User: I have a 90-residue minibinder designed against an AtuA-like ferredoxin-fold domain-containing protein from an unclassified Geomicrobium.

Target: MKTIRLHEVAHARAGDKGEDTTISVFLYDDTYYDQIVEQIGAEQVRAHFTGIASGVVECFLLPQLAAVHYVIRGTRKGGVAAALELDAHGKSLGWHLLQMHVKL

Starting design: NRNLEDVEEIIQDIFQGAIERAERKGDLTEEDLESVREVTEKLLRSENPEDWKEEGEKRLEEYGISSKKAKKFFKKFPDDIIDLVREYLQ

The predicted pose of the binder on its target:
């Protein structure tokens, strides 16, 4: 079993929805889909966004697409300065999510 | 605060990501990708995702697309979206 960064096996798309952020994560290969998604559930993503998001994280599984969709509440209310700082350095919240570690 | 317009935007983003994933995998030719994008945009204007399985395959045939992988894409996509819509609007 080895620890990898999510970006090694996935791509992400992020969007702003008012005070919230949506992120879709698409695995390059579906071989380890179940194993990966159990490690990036709503609770794990919420913890990874501490200081960036003030609200809840919702997680929607898209197994036929080898993907997971997240709605992350309060990225503009509770973490606006942190989110703007990430964008100013050429980073996005999608890239931030892709920094999560998963064990395979 | 959840409404159908938010759902439509989420579905559009998911469609685009799924097409990009299929492109990255080499599952679709450049010609197939253009036709898949056009079919996707027309389906997203439909109000009922359950119609997308039959309509997607039908429209691929109208464009002359015989790719098994393009047809498989439109068979799988609606199931995930139907589940997401149900959970999101709950």
């Amino acid at each position: 079993m080895k620890t990898i960064r999510l970006h090694e096996v996935a791509h992400a798309r992020a969007g702003d929805k008012g005070e919230d952020t949506t992120i879709s994560v698409f695995l390059y290969d579906d071989t380890y889909y179940d194993q990966i998604v159990e490690q990036i559930g709503a609770e794990q993503v919420r913890a990874h966004f501490t200081g960036i998001a003030s609200g809840v994280v919702e997680c929607f599984l898209l197994p036929q697409l080898a993907a997971v969709h997240y709605v992350i509440r309060g990225t503009r209310k509770g973490g606006v300065a942190a989110a703007l700082e990430l964008d100013a350095h050429g980073k996005s919240l999608g890239w931030h999510l892709l920094q999560m570690h998963v064990k395979l | 605060n959840r409404n159908l317009e938010d759902v439509e935007e989420i579905i559009q983003d998911i469609f685009q990501g799924a097409i990009e994933r299929a492109e990255r995998k080499g599952d679709l030719t450049e010609e197939d990708l253009e036709s898949v994008r056009e079919v996707t945009e027309k389906l997203l204007r439909s109000e009922n995702p359950e119609d997308w399985k039959e309509e997607g395959e039908k429209r691929l045939e109208e464009y002359g697309i015989s790719s098994k992988k393009a047809k498989k894409f439109f068979k799988k996509f609606p199931d995930d979206i139907i589940d997401l819509v149900r959970e999101y609007l709950q």

How does it sit?

Model: Binder helices 1 and 4 lie against the target's strands and a short helix spanning Pro63 to Leu65. Helix 1 forms salt bridges with target Arg13, Lys17 and Glu58, while helix 4 covers target Phe60 and Leu62 to Leu65. Every structure and binding outcome here is a computed prediction, not a measurement.

User: Binder Lys76 packs against target Gln64. Is Lys76→Met a poorer binder than the starting design?

Model: Yes, it is predicted to be far poorer, with no reliable bound arrangement. Methionine keeps a long side chain, so the missing charge may be responsible, though the contact alone doesn't explain so large a drop.

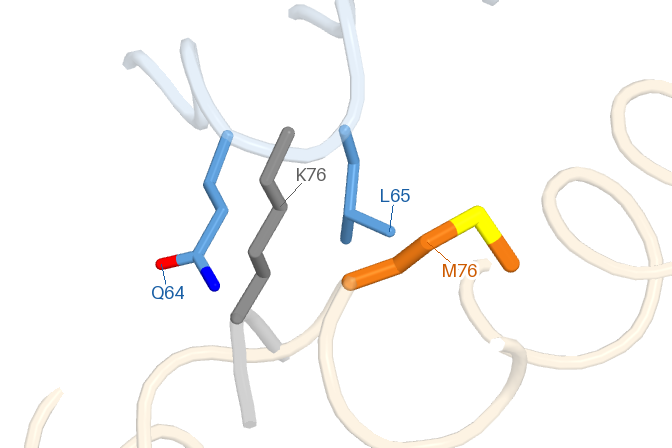
Lys76→Met beside target Gln64 and Leu65, with the old side chain gray, the new one orange and target residues blue. Only one of the repeated predictions is pictured each time, with dashes for its possible hydrogen bonds; the text counts only contacts that most of the models share.

User: Binder Gly17 grazes target Arg13 and Phe26. Can Gly17→Tyr out-bind the starting design?

Model: No, it is predicted to fall far short, and the complex becomes uncertain. Glycine probably lets helix 1 approach the strands closely, leaving no room for a ring.

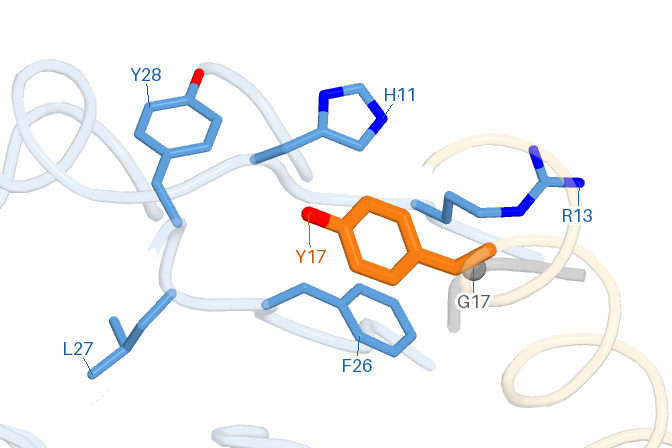
Gly17→Tyr near target His11, Arg13 and Phe26.

User: Binder Leu84 rests on target Phe60, Leu62 and His69. Would I regret ordering Leu84→Glu?

Model: Probably; predicted binding gets much worse, and no convincing complex emerges. Burying a carboxylate against this largely hydrophobic patch is likely costly.

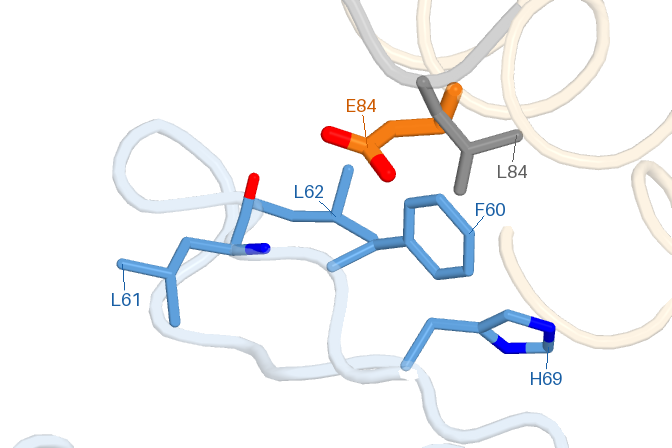
Leu84→Glu with target Phe60, Leu62 and His69.

User: Binder Asp80 packs along target Leu62 to Leu65 and hydrogen-bonds to the backbone of Gln64 and Leu65. If we make Asp80→Ile, do we lose affinity?

Model: Yes, predicted affinity falls sharply, and the binder's placement is unclear. Aspartate seems to cap the target's short helix by accepting hydrogen bonds from exposed backbone amides, which isoleucine cannot do.

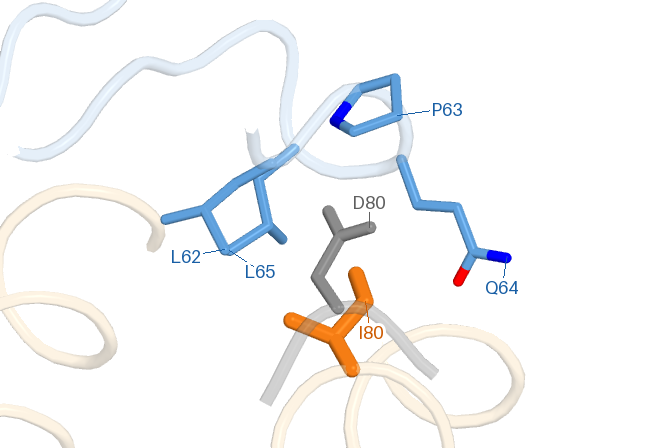
Asp80→Ile against target Leu62 to Leu65.

User: Binder Asp13 hydrogen-bonds through its backbone to target Arg13, which binder Gln16 just brushes. Is Asp13→Glu + Gln16→Leu a poorer binder?

Model: Yes, poorer in the prediction. Glu13 forms a salt bridge with that arginine and Leu16 packs on it, but the backbone hydrogen bond disappears. That loss might outweigh the gains, though neither mutation can be singled out.

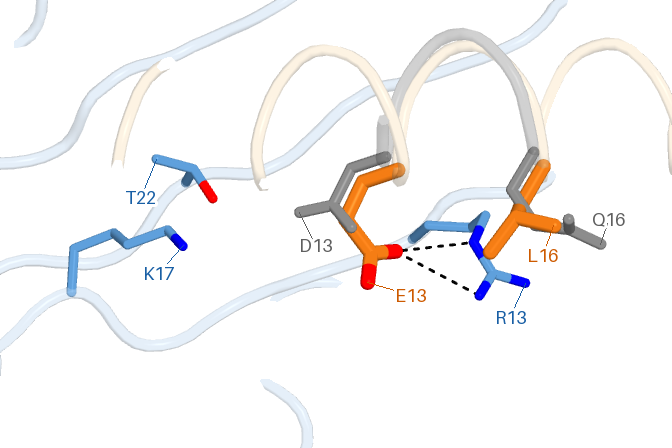
Asp13→Glu + Gln16→Leu near target Arg13, Lys17 and Thr22.

User: Binder Asp79 has only glancing contact with target Gln64. Can Asp79→Leu out-bind the starting design?

Model: No, its modelled binding falls short. Leucine makes the same faint contact, so the interface offers no clear explanation.

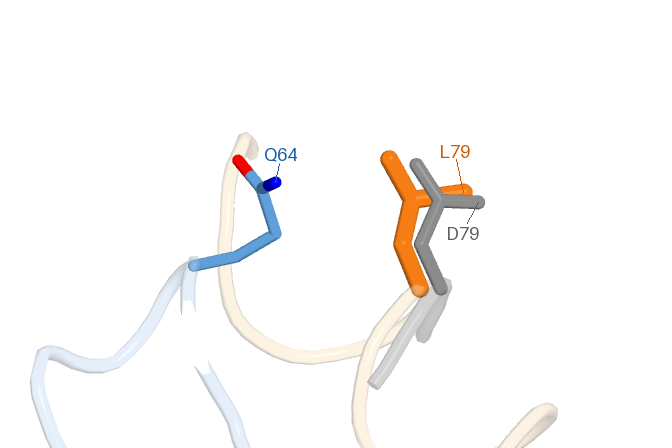
Asp79→Leu beside target Gln64.

User: Is Leu84→Phe, on the target's Phe60, Leu62 and His69 patch, something I'd regret ordering?

Model: No, it improves predicted binding and becomes the working design. Phe84 gives up Leu62 but packs on Phe60 and His69, whose rings plausibly suit an aromatic partner. Elsewhere, binder Asp13 gains a salt bridge with target Arg13.

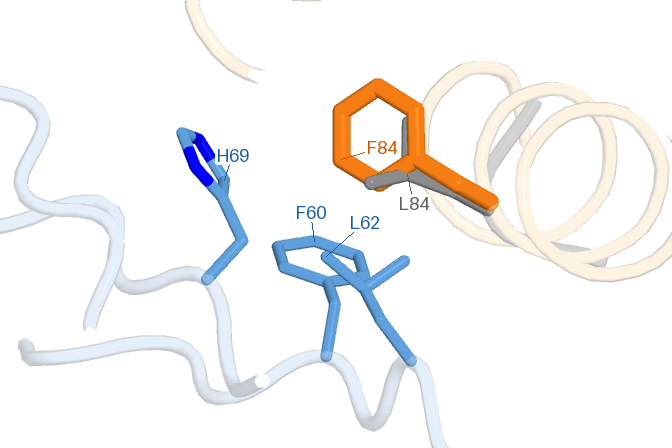
Leu84→Phe with target Phe60, Leu62 and His69.

User: Binder Arg2 pairs with target Glu58 near the like-charged Arg73, and binder Asp80 holds the backbone of target Gln64 and Leu65. Does Arg2→Tyr + Asp80→Tyr cost affinity?

Model: Yes, expected affinity drops far below the working design's, with no dependable complex. Losing the aspartate cap could suffice, as isoleucine suggests, but Tyr2 may contribute.

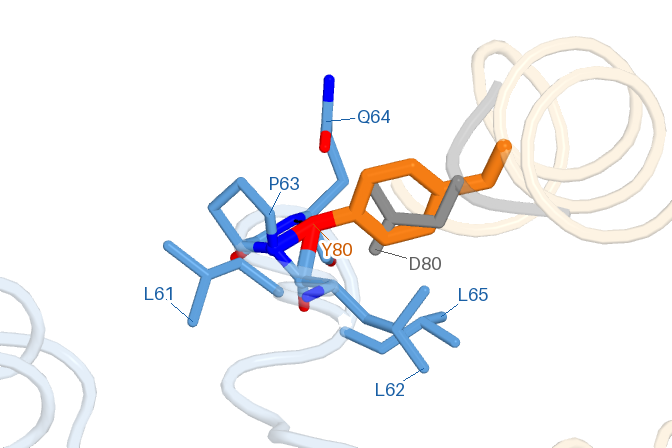
Asp80→Tyr against target Leu62 to Leu65.

User: Binder Arg24 leans on target Tyr28. Is Arg24→Tyr a poorer binder than the working design?

Model: No, it is predicted to be about equivalent, so Arg24 stays. Tyrosine also packs on Tyr28, suggesting the charge is dispensable here.

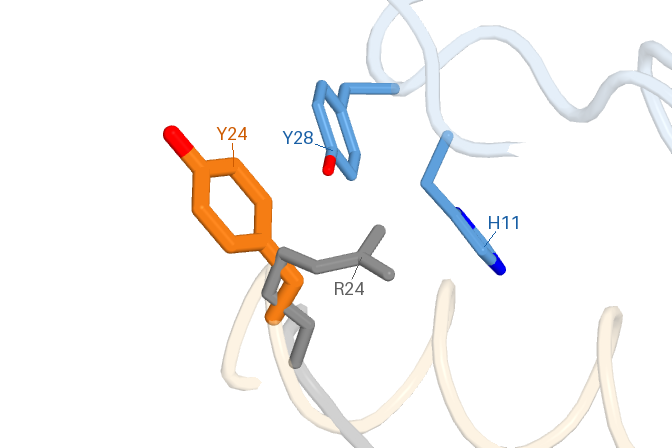
Arg24→Tyr near target His11 and Tyr28.

User: Binder Ala18 touches target Leu65. Can Ala18→Val out-bind the working design?

Model: No, the prediction is roughly a tie, so alanine remains. Valine reaches target Phe26 as well, but binder Asp13 loses its backbone hydrogen bond and Ile14 leaves target His69. The changes may cancel.

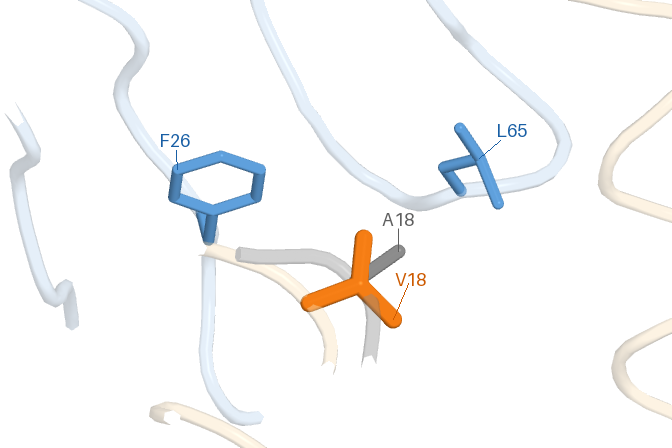
Ala18→Val with target Phe26 and Leu65.

User: Binder Asp13 now has both a backbone hydrogen bond and a salt bridge to target Arg13. Would I regret ordering Asp13→Trp?

Model: Probably; computed binding gets worse. Tryptophan packs on target Arg13, Ala14 and Gly15 and hydrogen-bonds to the arginine's backbone, but gives up aspartate's original bonds. A short acid seems to fit this basic spot better.

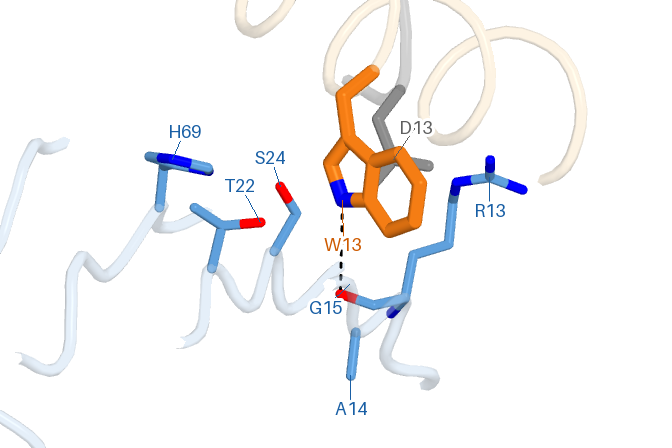
Asp13→Trp along target Arg13, Ala14 and Gly15.

User: Binder Asp6 packs and forms a salt bridge with target Lys17, while binder Phe84 sits on target Phe60 and His69. With Asp6→Leu + Phe84→Trp, do we lose affinity?

Model: Yes, predicted affinity falls steeply. Leu6 still packs on Lys17 without the salt bridge, Trp84 keeps only Phe60, and binder Asp13 loses its backbone hydrogen bond. Tryptophan may be too bulky, but the two effects can't be separated.

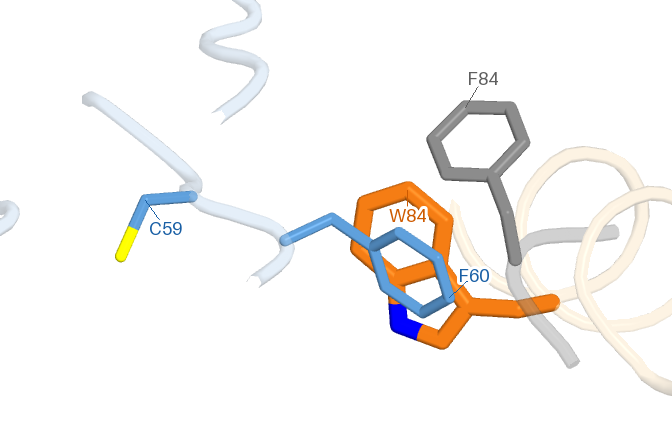
Phe84→Trp near target Cys59 and Phe60, with the old binder laid onto the new pose.

User: Is Asp6→Phe alone, at that same contact with target Lys17, a poorer binder?

Model: No, it is predicted to bind better, and it joins Phe84 in the working design. The ring packs on target Lys17 and Gly18, while binder Asp13 switches its salt bridge from target Arg13 to Lys17. Covering the lysine's hydrocarbon stem while its charge stays paired may explain the gain.

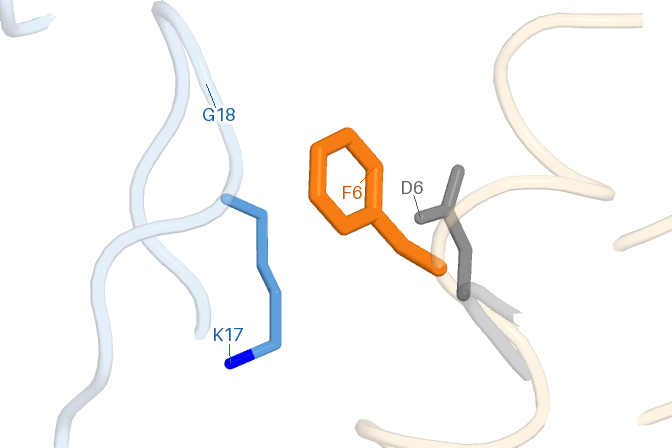
Asp6→Phe beside target Lys17 and Gly18.

User: Binder Arg24 still rests on target Tyr28. Can Arg24→Lys out-bind the working design?

Model: No, they about tie in the prediction, and arginine stays. Lysine leaves Tyr28 and only skims target His11, so this contact probably contributes little.

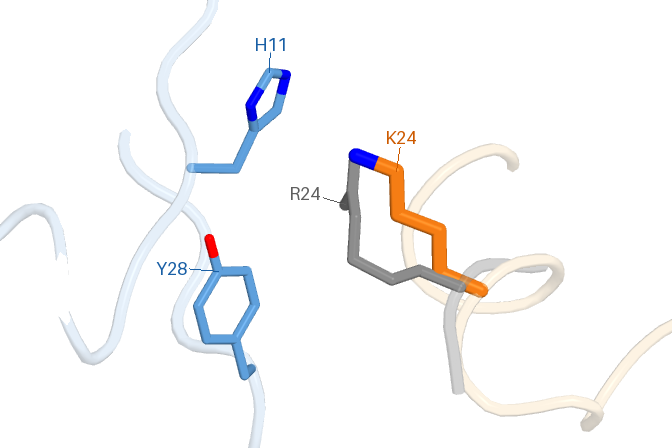
Arg24→Lys near target His11 and Tyr28.

User: Binder Gln16 now packs on target Arg13, and binder Pro78 has no consistent target contact. Would I regret ordering Gln16→Glu + Pro78→Leu?

Model: No, predicted binding improves, and both enter the working design. Glu16 hardly meets Arg13 and Leu78 makes no lasting contact, so direct contacts don't explain it. Glutamate might complement the nearby positive charge, or removing proline might steady helix 4; neither is tested alone.

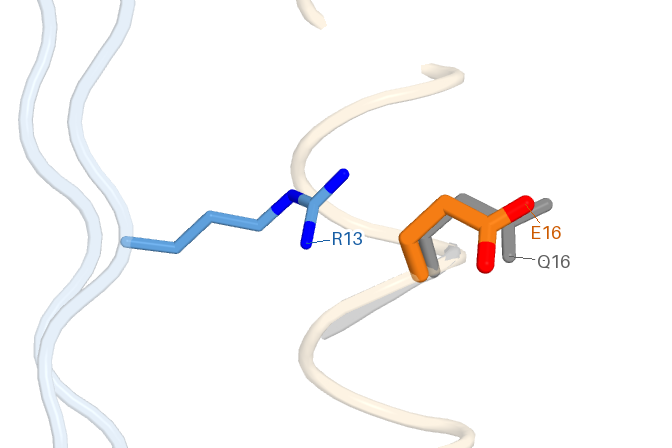
Gln16→Glu beside target Arg13.

User: Binder Ile14 packs against target Leu62 and His69. If we make Ile14→Thr, do we lose affinity?

Model: Yes, modelled affinity falls. Threonine only brushes those residues and target Ser24, Phe26 and Leu65. It is probably too small and polar to fill this hydrophobic space.

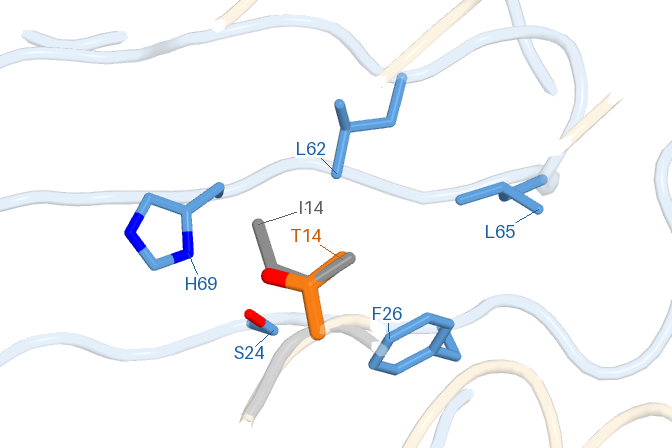
Ile14→Thr among target Ser24, Phe26, Leu62, Leu65 and His69.

User: Binder Phe6 lies on target Lys17. Is Phe6→Met a poorer binder?

Model: No, it is predicted to be about equivalent, and Phe6 is kept. Methionine packs on the same lysine, suggesting that nonpolar cover matters more than a ring.

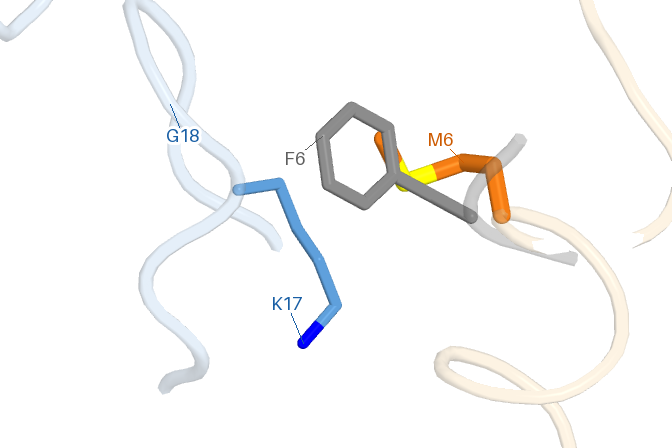
Phe6→Met beside target Lys17 and Gly18.

User: Binder Phe84 contacts target Phe60 and His69. Can Phe84→Tyr out-bind the working design?

Model: No, it roughly ties in predicted binding, so phenylalanine stays. Tyrosine keeps that packing and adds a hydrogen bond to His69, which may merely repay the cost of taking its hydroxyl out of water.

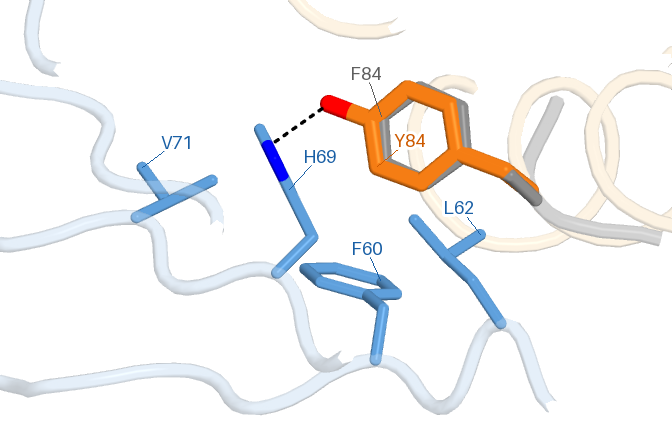
Phe84→Tyr with target Phe60, Leu62, His69 and Val71.

User: Which design is best overall?

Model: It is the one carrying Asp6→Phe + Gln16→Glu + Pro78→Leu + Leu84→Phe, predicted to bind far better than the start, with a confidently modelled interface.

Final design: NRNLEFVEEIIQDIFEGAIERAERKGDLTEEDLESVREVTEKLLRSENPEDWKEEGEKRLEEYGISSKKAKKFFKKFLDDIIDFVREYLQ

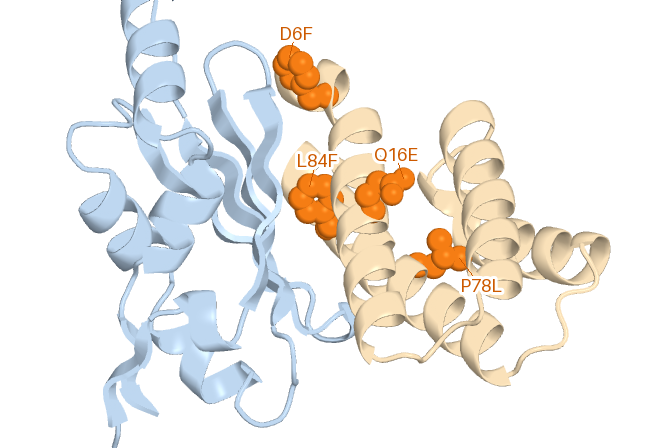
The whole final complex, with the target pale blue, the binder pale orange and side chains that differ from the start as orange spheres.

User: What does this target want from a binder?

Model: On helix 4, the predictions favor Asp80 capping the backbone of target Gln64 and Leu65, Lys76 alongside, and phenylalanine or tyrosine at 84 against target Phe60 and His69.

On helix 1, they favor isoleucine at 14 against target Leu62 and His69, glycine at 17, aspartate at 13 between target Arg13 and Lys17, and phenylalanine or methionine at 6 over that lysine. Glu16 and Leu78 are supported only as a pair. Position 24 tolerates tyrosine or lysine, and 18 accepts valine.

They argue against an acid at 84, a small polar residue at 14, large rings at 13 or 17, and nonpolar replacements at 76, 79 or 80. Tryptophan at 84 is suspect, though it appears only alongside another mutation.